The starting design is a 63-residue minibinder that sits against its target, a cyanobacterial protein containing a chagasin (proteinase inhibitor I42) domain. The structures and effects described here come from computer prediction rather than measurement, and real binding may differ.

Target sequence: MLSVLPSRQLEIVGQQYLLNIIDRRDTVPNGWRFQLQNKREGGLVPGGFKLRLATESRGSLSEAEAVATKAQQRLYIDVVLQPETTVVWEIEPLPDNYQREILIF

Starting design: DDDFKNFILAFSEYFDEDSEDEDAIIYRVAILDLDGNLVGVVYGKTQEEAMEKLKEKVKELLQ

Modelled complex:
Amino acid sequence: MLSVLPSRQLEIVGQQYLLNIIDRRDTVPNGWRFQLQNKREGGLVPGGFKLRLATESRGSLSEAEAVATKAQQRLYIDVVLQPETTVVWEIEPLPDNYQREILIF
Amino acid sequence: DDDFKNFILAFSEYFDEDSEDEDAIIYRVAILDLDGNLVGVVYGKTQEEAMEKLKEKVKELLQ
């Protein structure tokens, strides 16, 4: 089971961001948050950025998506998963250092 | 509660571009089967409304 520990540092269009995977199971059973934020204090996630979650089997990806409709401090998806669910996260624009990561919950 | 065990739920929110309140939020819940296929989407102008619609939609999906 993956728990929230190290942030993933991402370079997107010349700026650095953090992707956090936050364990919310104390509040919501099987709950997790995937959250993108600017690494720079006071920095924003630009409008148009997208955070997307998919299963390893690559079902319909576009509908498990969060979009920043304007510049905002964070962009997130809260999910309720079942045990052994396999998740891949994606971000648009594609981070320069993106590496496909398969997470098992 | 047990109605949700066969689904993956994805909760997101975004600013309502069509609202007179520029800080208004639309709450969205995507309902996926365990293979990751989208089987339903519900919306609410409050989290409570979205949750109520989620519960109703899940019951419909389970027949």

The binder's first strand pairs with a target strand, with backbone hydrogen bonds from binder L9 to target V80 and from binder F11 to target D78. From the second strand, binder R28 forms a salt bridge with target E63. Each variant is made from the parent, the best design so far, and compared with it. Replacements are always in the binder.

In what direction, if any, would F15P, D35N and N37K move predicted binding? Binder F15 rests on target K70 and hydrogen-bonds through its backbone to T69. In a binder loop, D35's backbone bonds to target T55 and S57, while N37 grazes target G59 and S60.

Downward, and the variant has no reliable placement on the target. Proline lacks a backbone NH and may disrupt the strand, but the three effects cannot be separated.

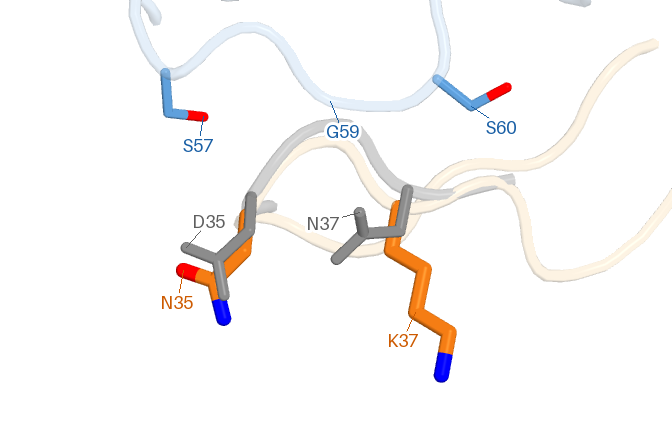
D35N and N37K are overlaid on the parent's pose near target S57, G59 and S60, with old side chains gray, new ones orange and target residues blue. Here and below, any dashes link polar atoms that lie close in one sampled model; the text follows the consensus of the predictions, so the two can differ.

What does L32F do to the binder's predicted affinity? L32, on the second strand, only brushes target A64.

It lowers it sharply, leaving no dependable model of the complex. A rigid ring with no polar group may fit poorly beside this target loop.

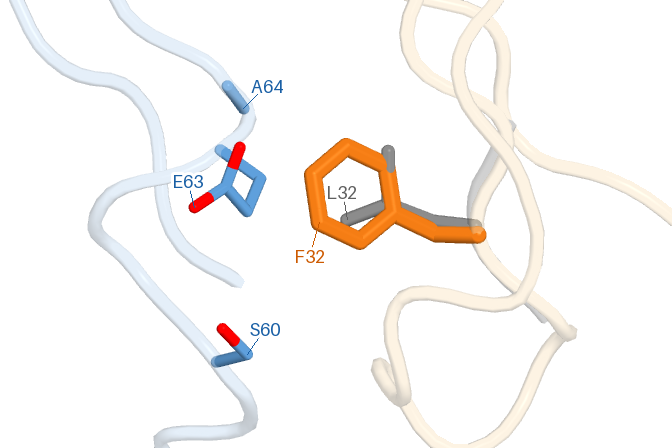
L32F is overlaid on the parent's pose near target S60, E63 and A64.

In the model, do E13P and D35N tighten or loosen the complex? Binder E13 lies against target Y76 and hydrogen-bonds to it, and binder D35 has its backbone bonds to target T55 and S57.

They loosen it greatly, and the binder's position becomes uncertain. Proline suits a strand poorly and cannot reproduce glutamate's side-chain bonding, though D35N may contribute too.

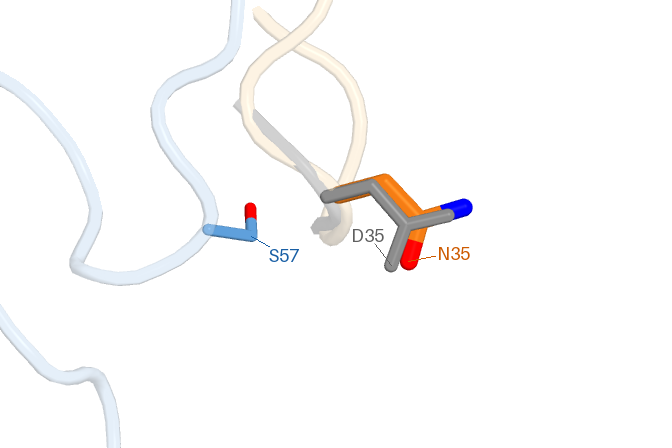
D35N is overlaid on the parent's pose beside target S57.

If you tried A30W, what would you expect for binding? A30, on the second strand, makes glancing contact with target E63.

A predicted decline, with no clear docking position. Tryptophan is probably too bulky for the space between this strand and the target loop.

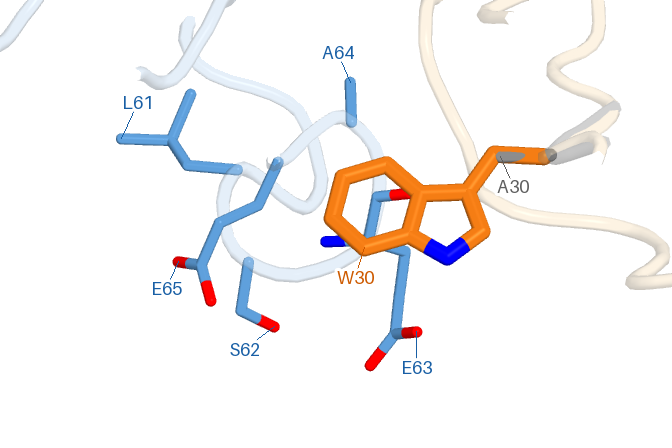
A30W is overlaid on the parent's pose beside target L61 through E65.

Which way, if either, would A30K, D35S and G36Y move computed binding? Binder A30 skims target E63, binder D35's backbone bonds to target T55 and S57, and binder G36 lightly meets target T55, G59 and S60.

Steeply downward, with no trustworthy pose. Enlarging two small residues near the target could cause crowding, and the loop may need glycine's flexibility, but no single cause is isolated.

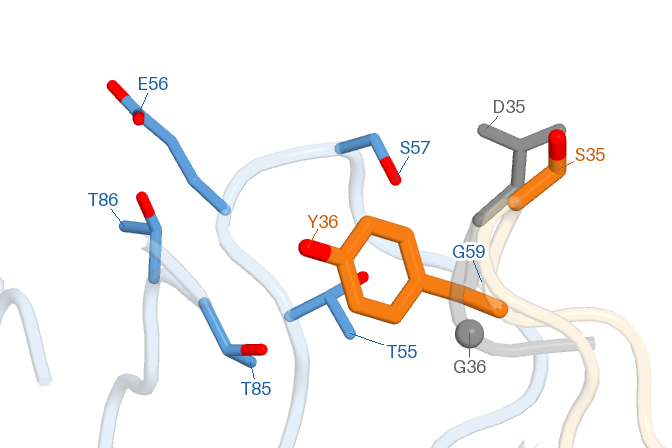
G36Y and D35S are overlaid on the parent's pose near target T55, S57, G59 and T85.

What does L34Y do to modelled affinity? L34, in the loop after the second strand, leans on target Q82.

It lowers it, and the model cannot settle on a placement. Tyrosine's longer, flatter side chain may not fit where leucine does.

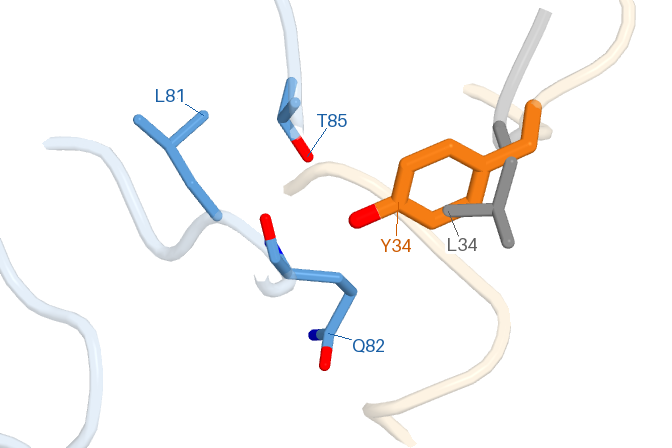
L34Y is overlaid on the parent's pose near target L81, Q82 and T85.

Does Q47E tighten or loosen the modelled complex? Q47 sits in the binder's helix and has no lasting contact with the target.

It tightens the complex, and this variant becomes the parent. E47 also stays clear of the target, so contacts do not explain the gain.

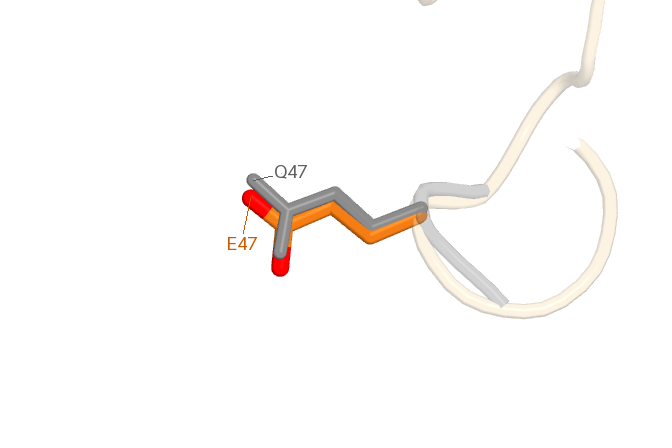
Q47E is shown with no target residue close enough to draw.

If you tried D2E with N37K, what would you anticipate for binding? Both are binder loop positions, and neither touches the target consistently in this parent.

A decline is predicted, and the pose is no longer reliable. D2E keeps its charge whereas N37K adds one, but neither removes a steady contact that would account for the result.

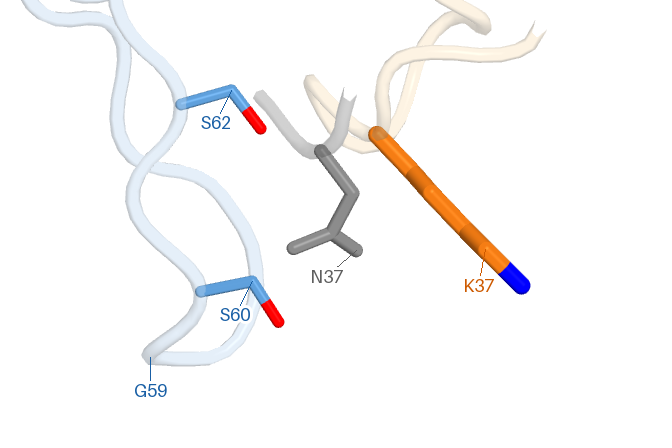
N37K is shown near target G59, S60 and S62.

In what direction, if any, would N37K alone move predicted binding? Binder N37 lies near the target without a regular partner there.

Far downward, again without a credible pose. This replacement is enough to do harm by itself, and may have contributed to both earlier declines that include it. Asparagine readily adopts turn conformations, so it may help shape the binder's loop.

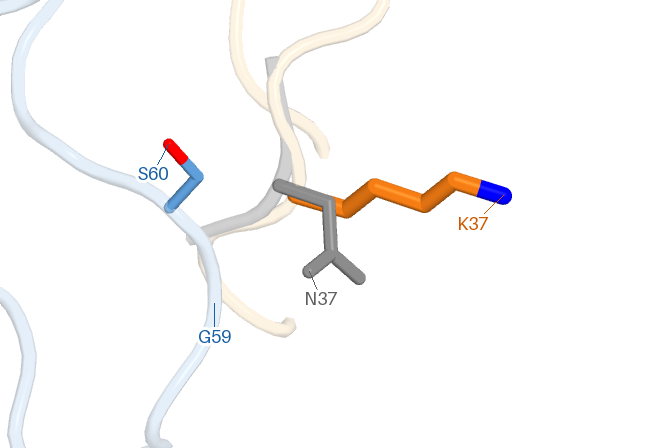
N37K is overlaid on the parent's pose near target G59 and S60.

What do F7V, D35Q and G36S do to computed affinity? Binder F7's backbone bonds to target Q82. Binder D35 now just grazes target T55 and S57, and binder G36 brushes target T55, S60 and L61.

They lower it greatly, and no placement is convincing. Losing glycine may strain the loop, although removing the F7 ring or replacing D35 could matter as much.

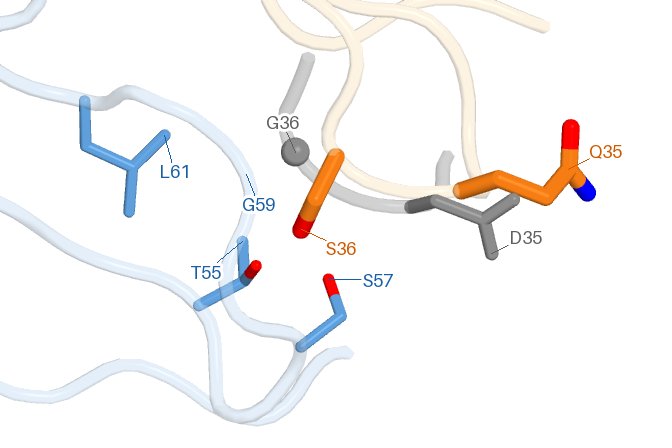
G36S and D35Q are overlaid on the parent's pose near target T55, S57, G59 and L61.

In the model, do F4W, S12I and E13R tighten or loosen the complex? Binder F4 scarcely reaches target Q82, binder S12 rests on target A66, and binder E13 packs against and hydrogen-bonds to target Y76.

They tighten it, and all three pass into the new parent. W4 lies on target V80 and bonds through its backbone to Q82. I12 spreads across target A64, E65, A66 and I77, while R13 keeps both kinds of contact with Y76. Relative to the previous parent, binder F11 gains packing on target V80 and binder A30 on target E63, while binder Y14 leaves target T69.

More buried nonpolar surface is a plausible reason, and isoleucine also suits a strand. The credit nevertheless belongs to the three replacements together.

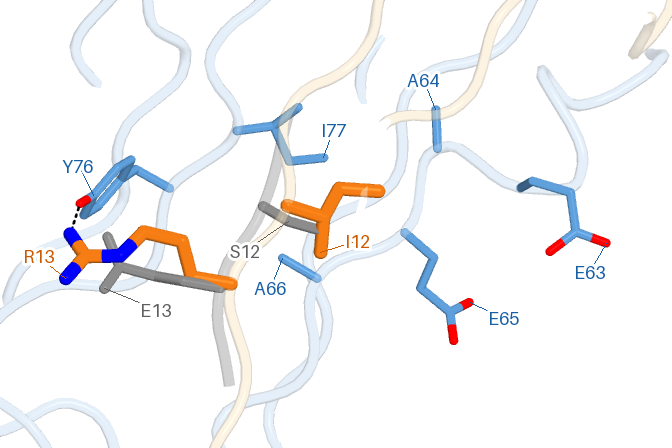
S12I and E13R are shown with target A64, E65, A66, Y76 and I77.

If you tried F11L, R28F and L32F, what would you expect for binding? Binder F11 pairs with the backbone of target D78 and covers D78 and V80. Binder R28 bonds to both the side chain and backbone of target E63, and binder L32 now packs on target L61.

A large predicted decline, with no dependable pose. Phenylalanine cannot form R28's salt bridge, leucine offers less surface than F11, and L32F has already fared badly alone. Any of these could contribute.

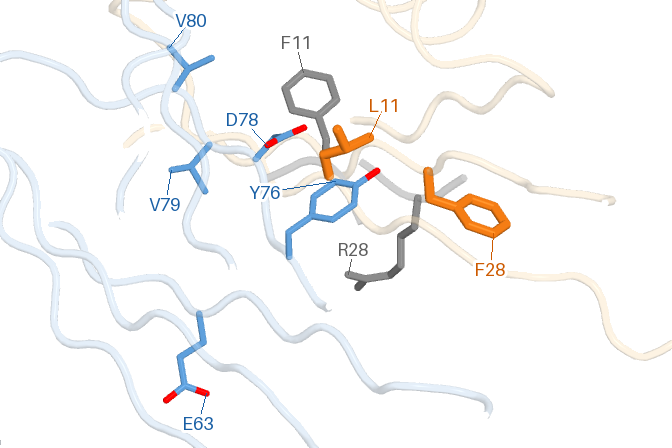
F11L and R28F are shown near target E63, Y76, D78 and V80.

Which way, if either, would L32E move modelled binding? Binder L32 makes a nonpolar contact with target L61.

Sharply downward, and the binder's placement is lost. A negative charge is probably unwelcome against a leucine and close to the target's acidic E63.

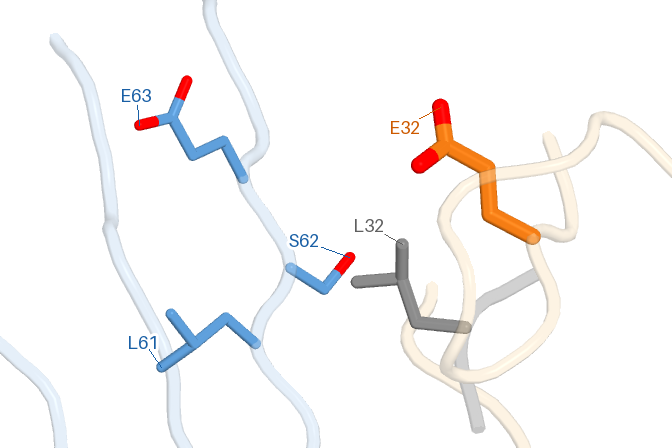
L32E is shown beside target L61, S62 and E63.

What do A10L, F11M and E22S do to predicted affinity? Binder A10 sits against target A64, binder F11 pairs with target D78 and packs on D78 and V80, and binder E22 only skims target K70.

They lower it steeply, leaving the pose unresolved. Leucine may crowd the close contact at position 10, and methionine lacks F11's flat ring, but their effects are mixed with that of E22S.

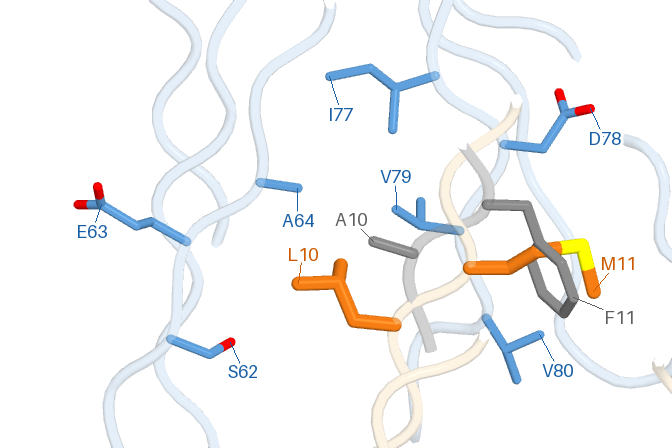
A10L and F11M are shown near target A64, I77, D78 and V80.

Do R13K and L32Y tighten or loosen the computed complex? Binder R13 lies along target Y76 and hydrogen-bonds to it, while binder L32 rests on target L61.

They tighten it, and the pair is carried into the new parent. K13 keeps the packing on Y76 without the hydrogen bond, and binder A30 loses its packing on target E63. Y32 lies against target L61 and S62 and hydrogen-bonds to the backbone of S62 and A64.

Tyrosine's hydroxyl may let a ring settle beside a loop with exposed backbone groups, which would explain why phenylalanine fared so differently. The parents differ, however, and R13K arrives at the same time.

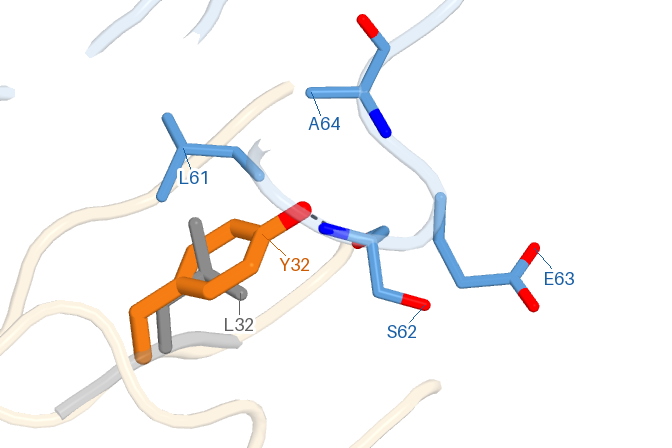
L32Y is shown with target L61, S62, E63 and A64.

If you tried D1N, K13R and Y27H, what would you anticipate for binding? Binder D1 brushes target P29, binder K13 packs on target Y76, and binder Y27 has no steady target contact.

Essentially no predicted change, so the parent stays. Neither N1 nor H27 holds a contact, R13 trades packing on Y76 for a hydrogen bond, and binder R28 loses a bond to the backbone of target E65. Position 13 seems to accept either basic residue, which indirectly points to Y32 as the source of the preceding gain.

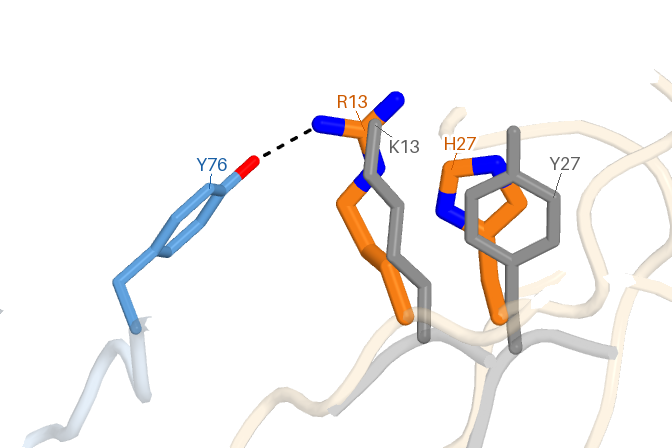
K13R and Y27H are shown with target Y76.

In what direction, if any, would Y32S move predicted binding? Binder Y32 packs on target L61 and S62 and bonds to the backbone of S62 and A64.

Downward. S32 keeps no steady hold on the target, and binder R28 loses its bond to the backbone of target E65. Serine has a hydroxyl but is presumably too short to deliver it. Together with the phenylalanine and glutamate results, this suggests that both the ring and its uncharged polar tip matter.

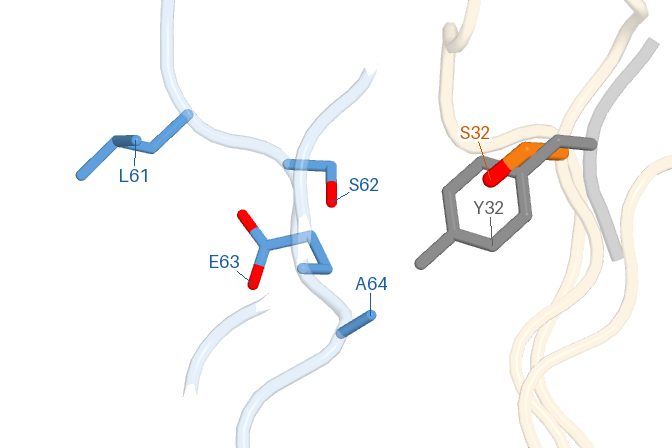
Y32S is shown beside target L61, S62, E63 and A64.

What does L9I do to modelled affinity? Binder L9 pairs with target V80 through backbone hydrogen bonds and also packs against it.

Nothing meaningful; predicted affinity holds steady and the parent is kept. I9 preserves the backbone pairing but loses the packing, while binder D23 gains a salt bridge with target K70. The pairing may matter more here than the exact side-chain shape.

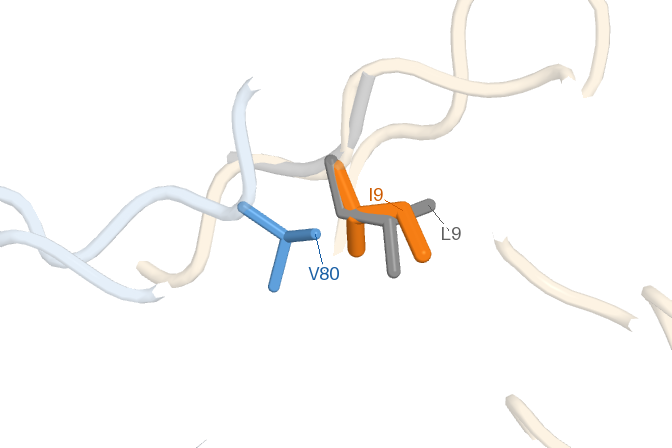
L9I is shown beside target V80.

The best design overall carries F4W, S12I, E13K, L32Y and Q47E. It is predicted to bind far better than the starting design, and its interface is modelled with confidence.

Final design: DDDWKNFILAFIKYFDEDSEDEDAIIYRVAIYDLDGNLVGVVYGKTEEEAMEKLKEKVKELLQ

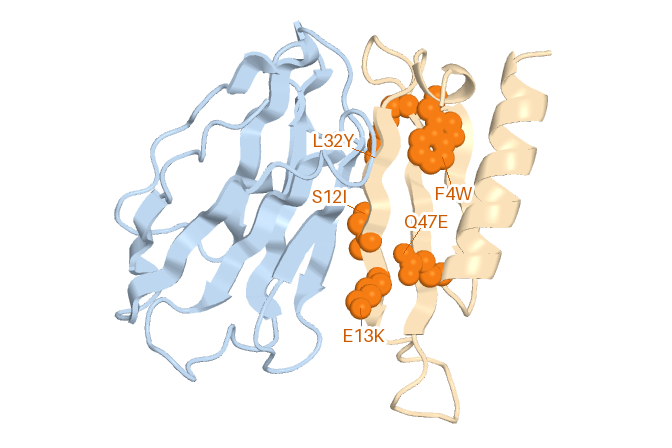
The final complex shows the target in pale blue and the binder in pale orange, with side chains that differ from the start as orange spheres.

The predictions favor a binder that pairs its backbone with target D78 and V80 and surrounds that pairing with nonpolar contacts. Leucine or isoleucine serves at binder position 9. The favored design has aromatic W4 and F11 on target V80, and I12 against target A64, A66 and I77, although none of these three was tested alone. A long side chain at binder position 13, lysine or arginine, meets target Y76, and binder F15 rests on target K70.

At the target loop from L61 to E65, the clearest predicted preference is for tyrosine at binder position 32, where it both packs and bonds to the backbone. Beside it, binder R28 supplies a positive charge for target E63, and binder L38 packs on the same residue. Binder L34 and the backbones of W4 and F7 engage target Q82. Binder E47 is favored for reasons the contacts do not reveal.

The predictions argue against tryptophan at binder position 30, tyrosine at 34, lysine at 37, and phenylalanine, glutamate or serine at 32. With less certainty, since these changes came only in combinations, they also discourage putting proline in the first strand, enlarging A10, or replacing F11, R28, D35 or G36.